Designing a nanobody against a Complex 1 LYR protein

A surface that mixes aromatic rings with polar and charged groups poses a chemical problem: a binder must cover the nonpolar parts without leaving buried polar atoms unpaired. The largely helical site on this target, a Complex 1 LYR protein domain-containing protein from Chromadorea, is such a surface. All structures and binding outcomes here are computed predictions, not assay results.

Target sequence: MASSISRATWVQLYKDLHRAAREFPQYNYREFSKRRIRDYFVENRNVTDQEELVKLYKFGKDQLAAIKRQTTISKLLPASKLVIEQ

Starting nanobody: EVQLVESGGGVVQPGGSLRLSCAASGGPLVQYNMYWYRQAAGIERELIATITWLGKLNYVDSVKGRFTISRDNSENTMYLQMNSLRAEDTGLYYCARGKDPDRPPDYWGQGTLVTVSS

The predicted pose of the binder on its target:
């Protein structure tokens, strides 16, 4: 099993998720992603089982990777019409 | 904007298996609820499987134990593994994306046909 996950490591994951979500070009995706991230941490704030905490951390890291991949893909699409559409 | 494209449908014998895929482009699947619906001839679309944004799975009774929904966020893709197929599983299978379970999905695929024939 993975070692105990420190409070500082969870705080870093929270910050990383929000930093990644800000990179969505679309306002609606940015705001929705921010809400989901906040809800994820709030909904799981009282989990104390170590096996469940490891699963939750891995889930959060997988979310982070997926968000980064999707924001990167979103930025590669040309804004053929308007920059202000952000 | 968002496109959902289903694949993996086909003709299969009763008792057989199929795996459906739902690939998304133009927007993320991560943090969204994802759904499989099916539509038999002359019947309205029925929700049959859900994977929530938190990874929780829900199925209608008629498919429980036979169908498994899953997602791969790294491929921006959702799957439906269908085992022990029956004639009544014949129909057009749609994937859909949504924010809330109490509201309609915001994007739908065009569907992939599954035929279970003797």
């Amino acid at each position: 099993m993975a070692s105990s996950i420190s409070r500082a490591t969870w705080v870093q994951l929270y910050k990383d998720l929000h930093r990644a979500a800000r990179e969505f070009p679309q306002y609606n995706y940015r705001e929705f992603s921010k809400r989901r991230i906040r809800d994820y941490f709030v909904e799981n704030r009282n989990v104390t089982d170590q096996e469940e905490l490891v699963k939750l951390y891995k889930f959060g890291k997988d979310q982070l990777a997926a968000i980064k991949r999707q924001t990167t893909i979103s930025k590669l699409l040309p804004a053929s019409k308007l920059v202000i559409e952000q | 904007e968002v496109q959902l494209v289903e694949s993996g449908g086909g003709v299969v014998q009763p008792g057989g298996s199929l795996r459906l895929s739902c690939a998304a482009s133009g927007g993320p699947l991560v943090q969204y609820n994802m759904y499989w619906y099916r539509q038999a001839a002359g019947i309205e679309r029925e929700l049959i499987a859900t994977i929530t944004w938190l990874g929780k799975l829900n199925y209608v009774d008629s498919v429980k134990g036979r169908f498994t929904i899953s997602r791969d966020n790294s491929e921006n893709t959702m799957y439906l593994q269908m085992n022990s197929l029956r004639a009544e599983d014949t129909g057009l299978y749609y994937c859909a994306r949504g924010k809330d379970p109490d509201r309609p999905p915001d994007y739908w695929g065009q569907g992939t046909l599954v035929t279970v024939s003797s």

Numbering is sequential along each chain and follows no antibody scheme. The nanobody meets the target with its three variable loops, CDR1 to CDR3, and part of its framework. Each round mutates the reference, the best design so far, which is initially the starting nanobody.

1. G26N and G27M add side chains to two CDR1 glycines that graze target Tyr29, with Gly27 also brushing target Gln70. The pair is predicted to destabilize the complex greatly, and no reliable binding mode emerges. The loop may need glycine's flexibility at one or both positions.

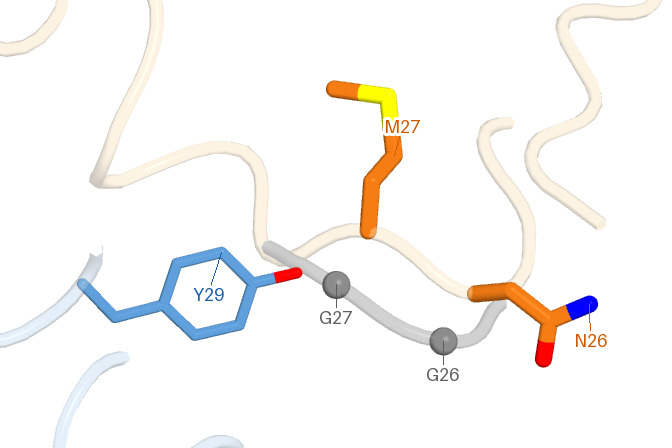
G26N and G27M beside target Tyr29, with old side chains gray, new ones orange and target residues blue. In every panel, a dashed line is a polar contact in that particular model; only those that persist from model to model count as bonds in the text.

2. Y32R replaces a CDR1 ring lying against target Tyr29 and Phe32, while L54N replaces a CDR2 leucine resting on target Tyr40. Together they are expected to reduce affinity. Arg32 retains only Phe32, and Asn54 trades its packing for a hydrogen bond to target Glu43, which probably cannot repay the lost nonpolar contact.

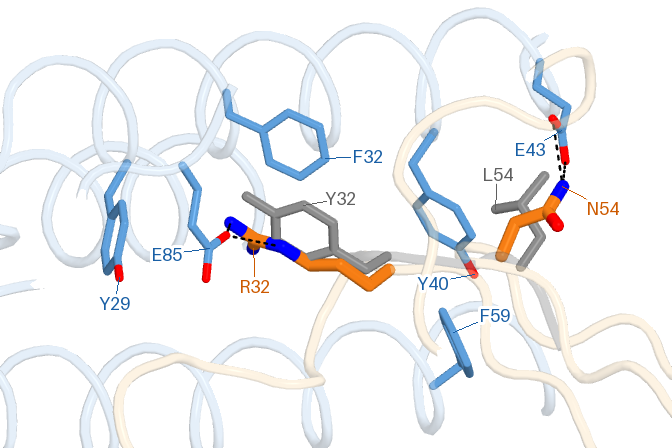
Y32R and L54N with target Tyr29, Phe32, Tyr40 and Glu43.

3. Q31E alters Gln31 in CDR1, which hydrogen-bonds to the side chain and backbone of target Ser33 and lies against target Arg36 and Ile67. K99Q alters a CDR3 lysine touching target Phe32. Both binder residues also bond to Arg36 through their backbones. The combination is computed to be highly unfavorable and cannot be placed with confidence. Burying a carboxylate at position 31 is one plausible cost.

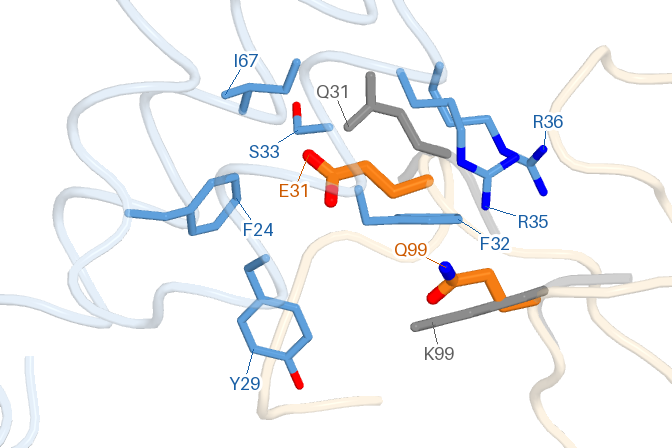
Q31E and K99Q laid onto the reference pose, near target Phe32, Ser33 and Arg36.

4. W53P and L54Y change CDR2, where Trp53 covers target Arg36, Asp39 and Tyr40, and Leu54 adjoins Tyr40. Predicted affinity falls sharply, leaving no dependable structure. Proline may both uncover this helix face and distort the loop.

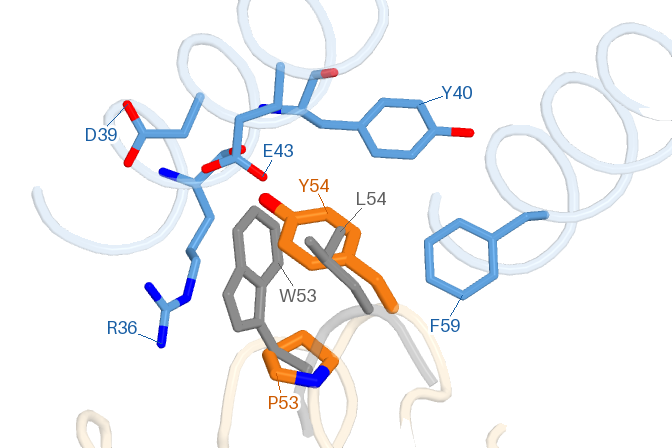
W53P and L54Y with target Arg36, Asp39 and Tyr40.

5. G27F and Q31F put phenylalanine in place of the glycine near target Tyr29 and Gln70 and the glutamine bonded to target Ser33. This is predicted to destabilize the complex severely. Phe31 loses the Ser33 hydrogen bonds but reaches target Phe32 and Ile37, while Phe27 makes only glancing contact. Either the lost bonds or loop strain could be responsible.

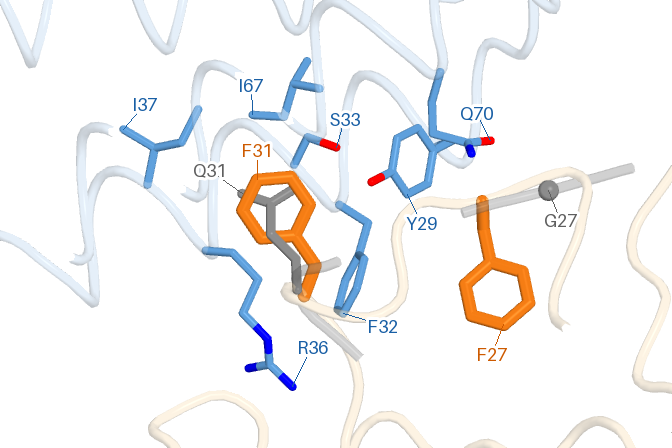
G27F and Q31F among target Tyr29, Phe32, Ser33, Ile37 and Gln70.

6. G26A and P28L affect a glycine skirting target Tyr29 and the CDR1 proline seated on target Phe24, Tyr29 and Gln70. The computed effect is very unfavorable, with no trustworthy pose. Glycine and proline have unusual backbone preferences, so the loop's shape may be disturbed.

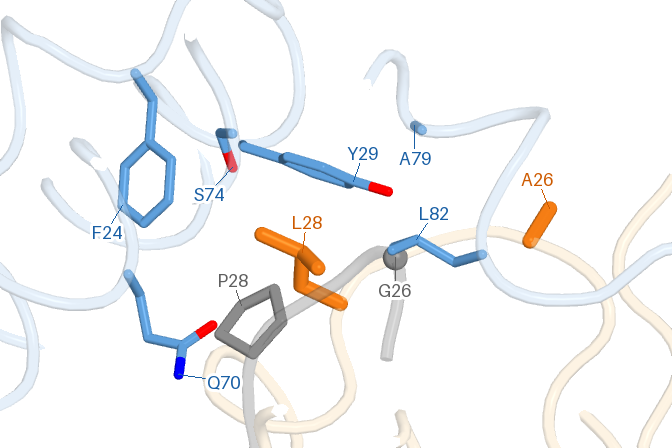
G26A and P28L with target Phe24, Tyr29 and Gln70.

7. Q31S alone shortens the side chain that bonds to target Ser33 and reaches target Ile67. It is expected to reduce affinity greatly. Ser31 keeps the backbone bond to target Arg36 and touches target Phe32, but loses Ser33 and Ile67. The backbone bond apparently needs support from a side chain that fills this space.

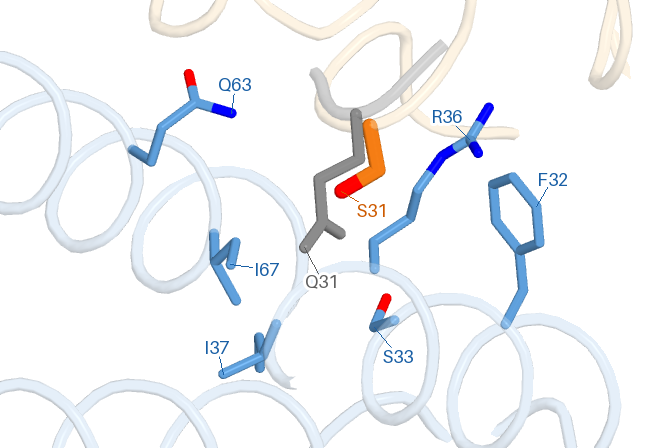
Q31S with target Phe32, Ser33, Arg36 and Ile67.

8. G27I and Q31M replace the glycine near target Tyr29 and Gln70 and the hydrogen-bonding partner of target Ser33. The pair is computed to be unfavorable. Met31 adds packing against target Ile37 but forfeits the Ser33 bonds, and Ile27 hardly engages the target. The extra packing seems insufficient to offset these changes.

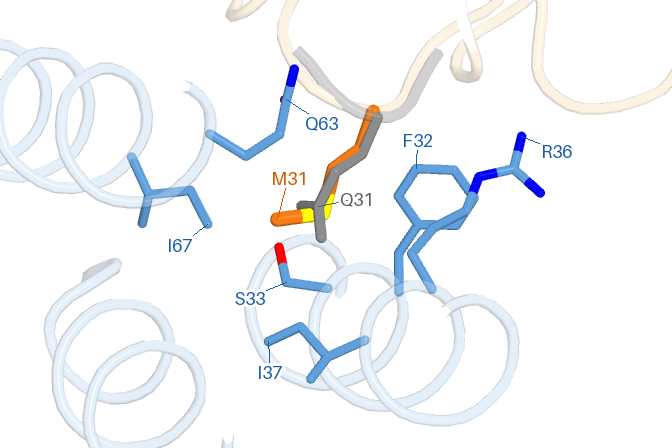
Q31M with target Ser33, Arg36, Ile37 and Ile67.

9. P28A trims the proline on target Phe24, Tyr29 and Gln70, and N33L changes a CDR1 asparagine that just reaches target Arg36. Strong destabilization is predicted, and the binding geometry becomes uncertain. Losing proline's packing or rigidity may contribute, although the two mutations cannot be separated.

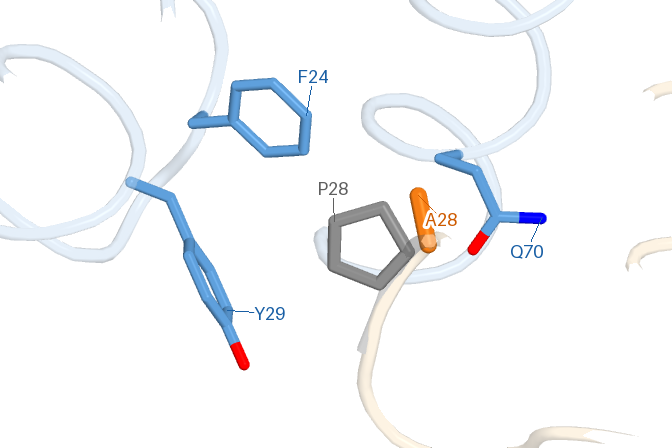
P28A laid onto the reference pose, beside target Phe24, Tyr29 and Gln70.

10. Q31H and Y32M exchange the glutamine at target Ser33 and the tyrosine against target Tyr29 and Phe32. They are expected to reduce affinity. His31 keeps the bond to the Ser33 side chain but not to its backbone, and loses target Ile67. Met32 still touches both rings, though a flexible chain may suit them less well than tyrosine.

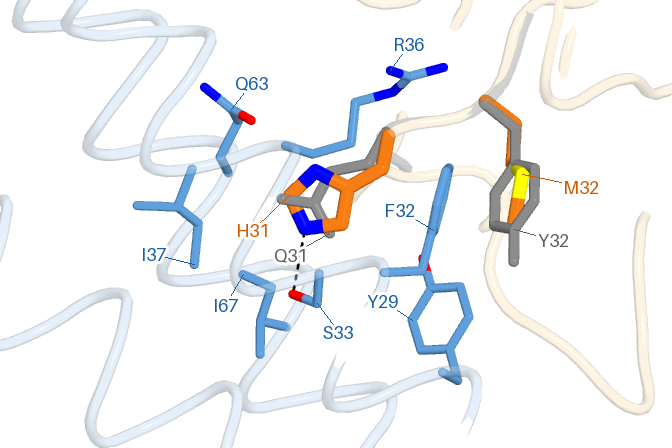
Q31H and Y32M with target Tyr29, Phe32, Ser33 and Ile67.

11. Q31L and Y32E revisit the same residues, which contact target Ser33 and the target's Tyr29 and Phe32 rings, respectively. The computed result is strongly unfavorable, without a credible pose. Placing glutamate against aromatic faces probably carries a heavy desolvation cost.

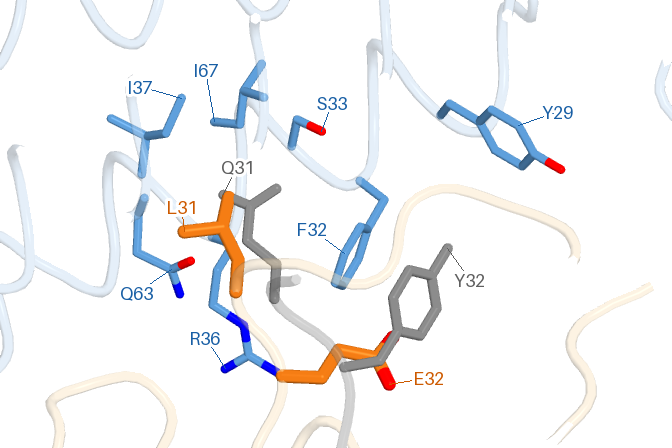
Q31L and Y32E with target Tyr29, Phe32 and Ser33.

12. Q31P and K99Q change the residues whose backbones bond to target Arg36. They are predicted to destabilize the complex markedly, and no clear arrangement is found. Proline may bend CDR1 away from the site, but K99Q, shared with round 3, could also contribute.

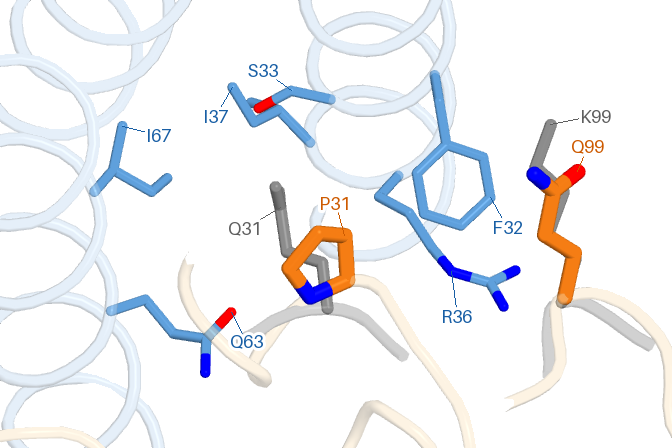
Q31P and K99Q laid onto the reference pose, near target Phe32, Ser33 and Arg36.

13. Q31F and W53F replace the glutamine at target Ser33 and the tryptophan spanning target Arg36, Asp39 and Tyr40. Expected affinity declines. Phe31 gains target Phe32 and Ile37 but lacks the hydrogen bonds to Ser33 and Arg36. Phe53 no longer reaches Tyr40, suggesting that the larger indole covers this helix better.

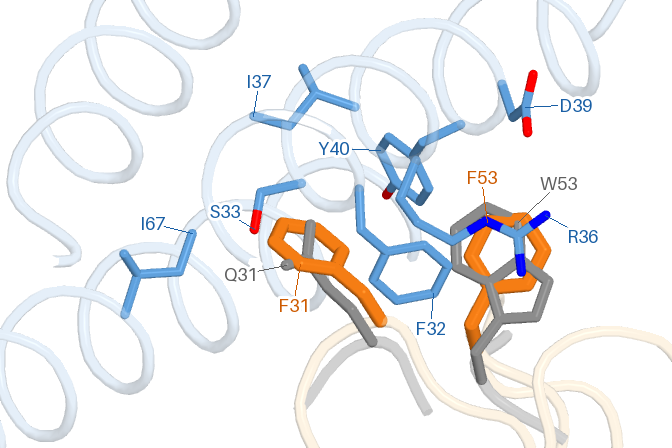
Q31F and W53F with target Phe32, Arg36, Ile37, Asp39 and Tyr40.

14. V30P replaces a CDR1 valine against target Gln63 and Ala66, while Y32F removes the hydroxyl from the ring touching target Tyr29 and Phe32. The pair is computed to be highly unfavorable and yields no reliable pose. Proline's backbone restriction seems the likelier cause, though a role for the hydroxyl is not excluded.

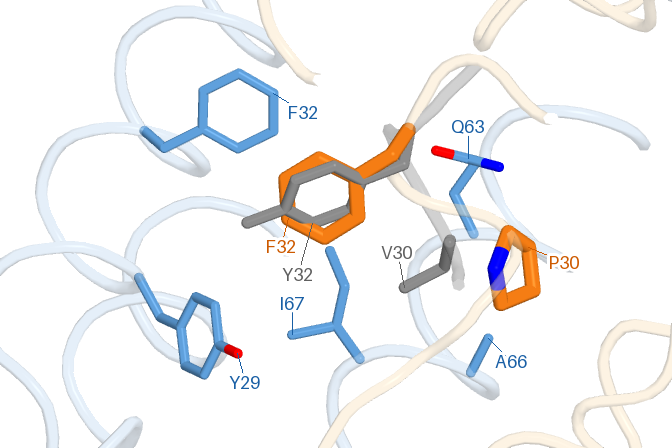
V30P and Y32F laid onto the reference pose, near target Tyr29, Phe32, Gln63 and Ala66.

15. Q31F again replaces the glutamine bonded to target Ser33, now alongside Y107N at a CDR3 position with no persistent target contact. The pair is predicted to stabilize the complex, and both mutations enter the reference. Phe31 nestles among target Phe32, Ser33, Arg36, Ile37 and Ile67, keeping the backbone bond to Arg36. Binder Val30 gains target Ile67, binder Asn73 bonds to target Gln63, and binder Ser74 meets target Ala66. Burying the ring plausibly repays the lost Ser33 bonds, which would implicate the partner mutations in rounds 5 and 13. However, Asn107 makes no lasting contact either, so any contribution from it is unexplained, and neither mutation can take sole credit.

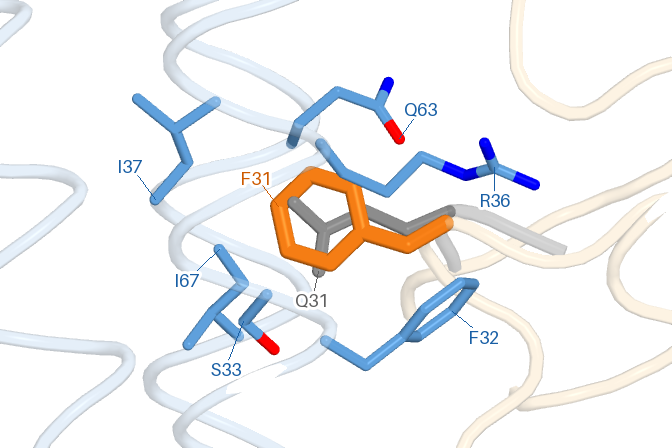
Q31F with target Phe32, Ser33, Arg36, Ile37 and Ile67.

16. P28W alone enlarges the residue on target Phe24, Tyr29 and Gln70. It is expected to enhance affinity and is carried into the reference. Trp28 retains those contacts and extends to Pro25 and Gln26 in the target's loop. The broader coverage probably outweighs a lost hydrogen bond between binder Asn76 and Gln70, and proline's rigidity appears dispensable.

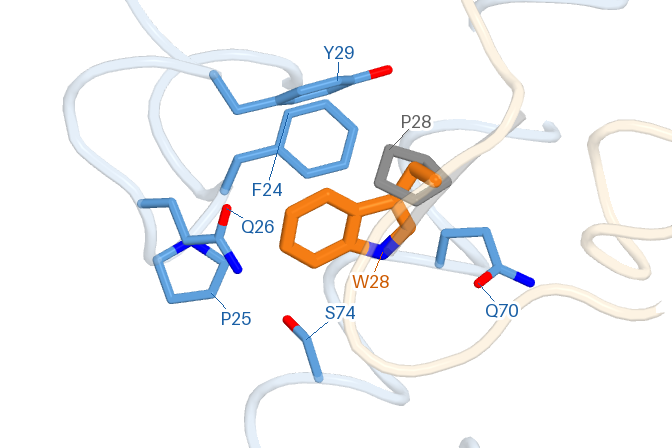
P28W with target Phe24, Pro25, Gln26, Tyr29 and Gln70.

17. W28L and L54Q replace the tryptophan across that target loop and the leucine on target Tyr40. The change is computed to be unfavorable, so the reference stands. Leu28 gives up target Pro25 and Gln26, while Gln54 leaves Tyr40 and only skims target Glu43 and Phe59. Reduced packing at either position could explain the result.

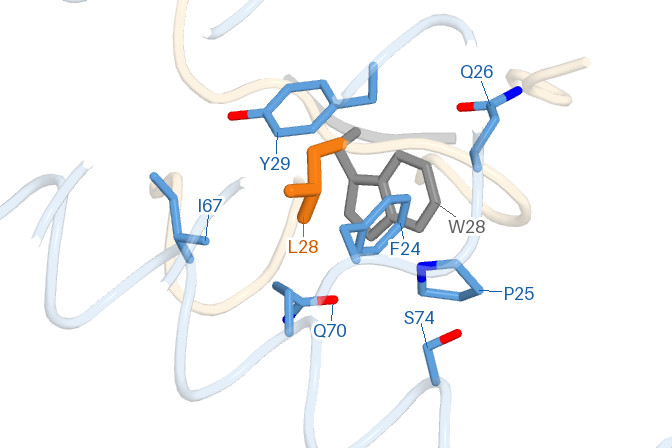
W28L with target Phe24, Pro25, Gln26 and Tyr29.

The best design is that of round 16, carrying P28W, Q31F and Y107N. Its predicted affinity is far above that of the starting nanobody, and its interface is modelled with confidence.

Final sequence: EVQLVESGGGVVQPGGSLRLSCAASGGWLVFYNMYWYRQAAGIERELIATITWLGKLNYVDSVKGRFTISRDNSENTMYLQMNSLRAEDTGLYYCARGKDPDRPPDNWGQGTLVTVSS

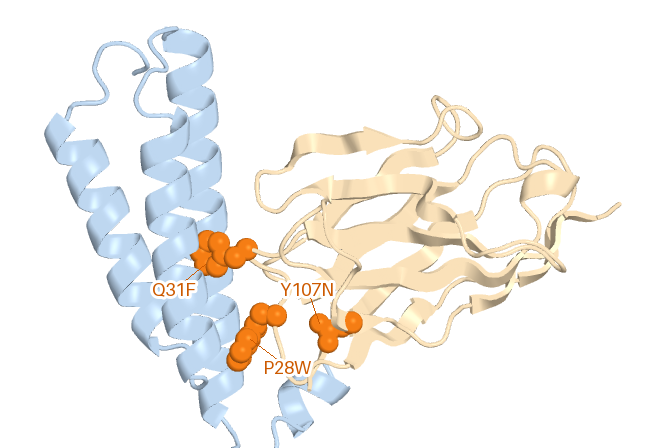
The final complex, with the target pale blue, the nanobody pale orange and side chains that differ from the start as orange spheres.

Against this target, the predictions favor an aromatic CDR1. Binder Trp28 spreads over the target loop from Phe24 to Gln26, binder Phe31 (favorable in combination with Asn107) fills the space beside target Ile37 and Ile67, and binder Tyr32 meets target Tyr29 and Phe32. In CDR2, they favor a broad ring at 53 and a nonpolar side chain at 54, both reaching target Tyr40. Polar contacts complete the modelled interface: the backbones of binder Phe31 and Lys99 bond to target Arg36, framework Asn73 bonds to target Gln63, and framework Glu75 forms a salt bridge with target Arg69.

The predictions argue most directly against shrinking binder position 31 to serine. With less certainty, because the mutations come in pairs, they also discourage charge at 31 or 32, polar amides at 54, proline at 30, 31 or 53, and replacing binder Gly26, Gly27 or Lys99.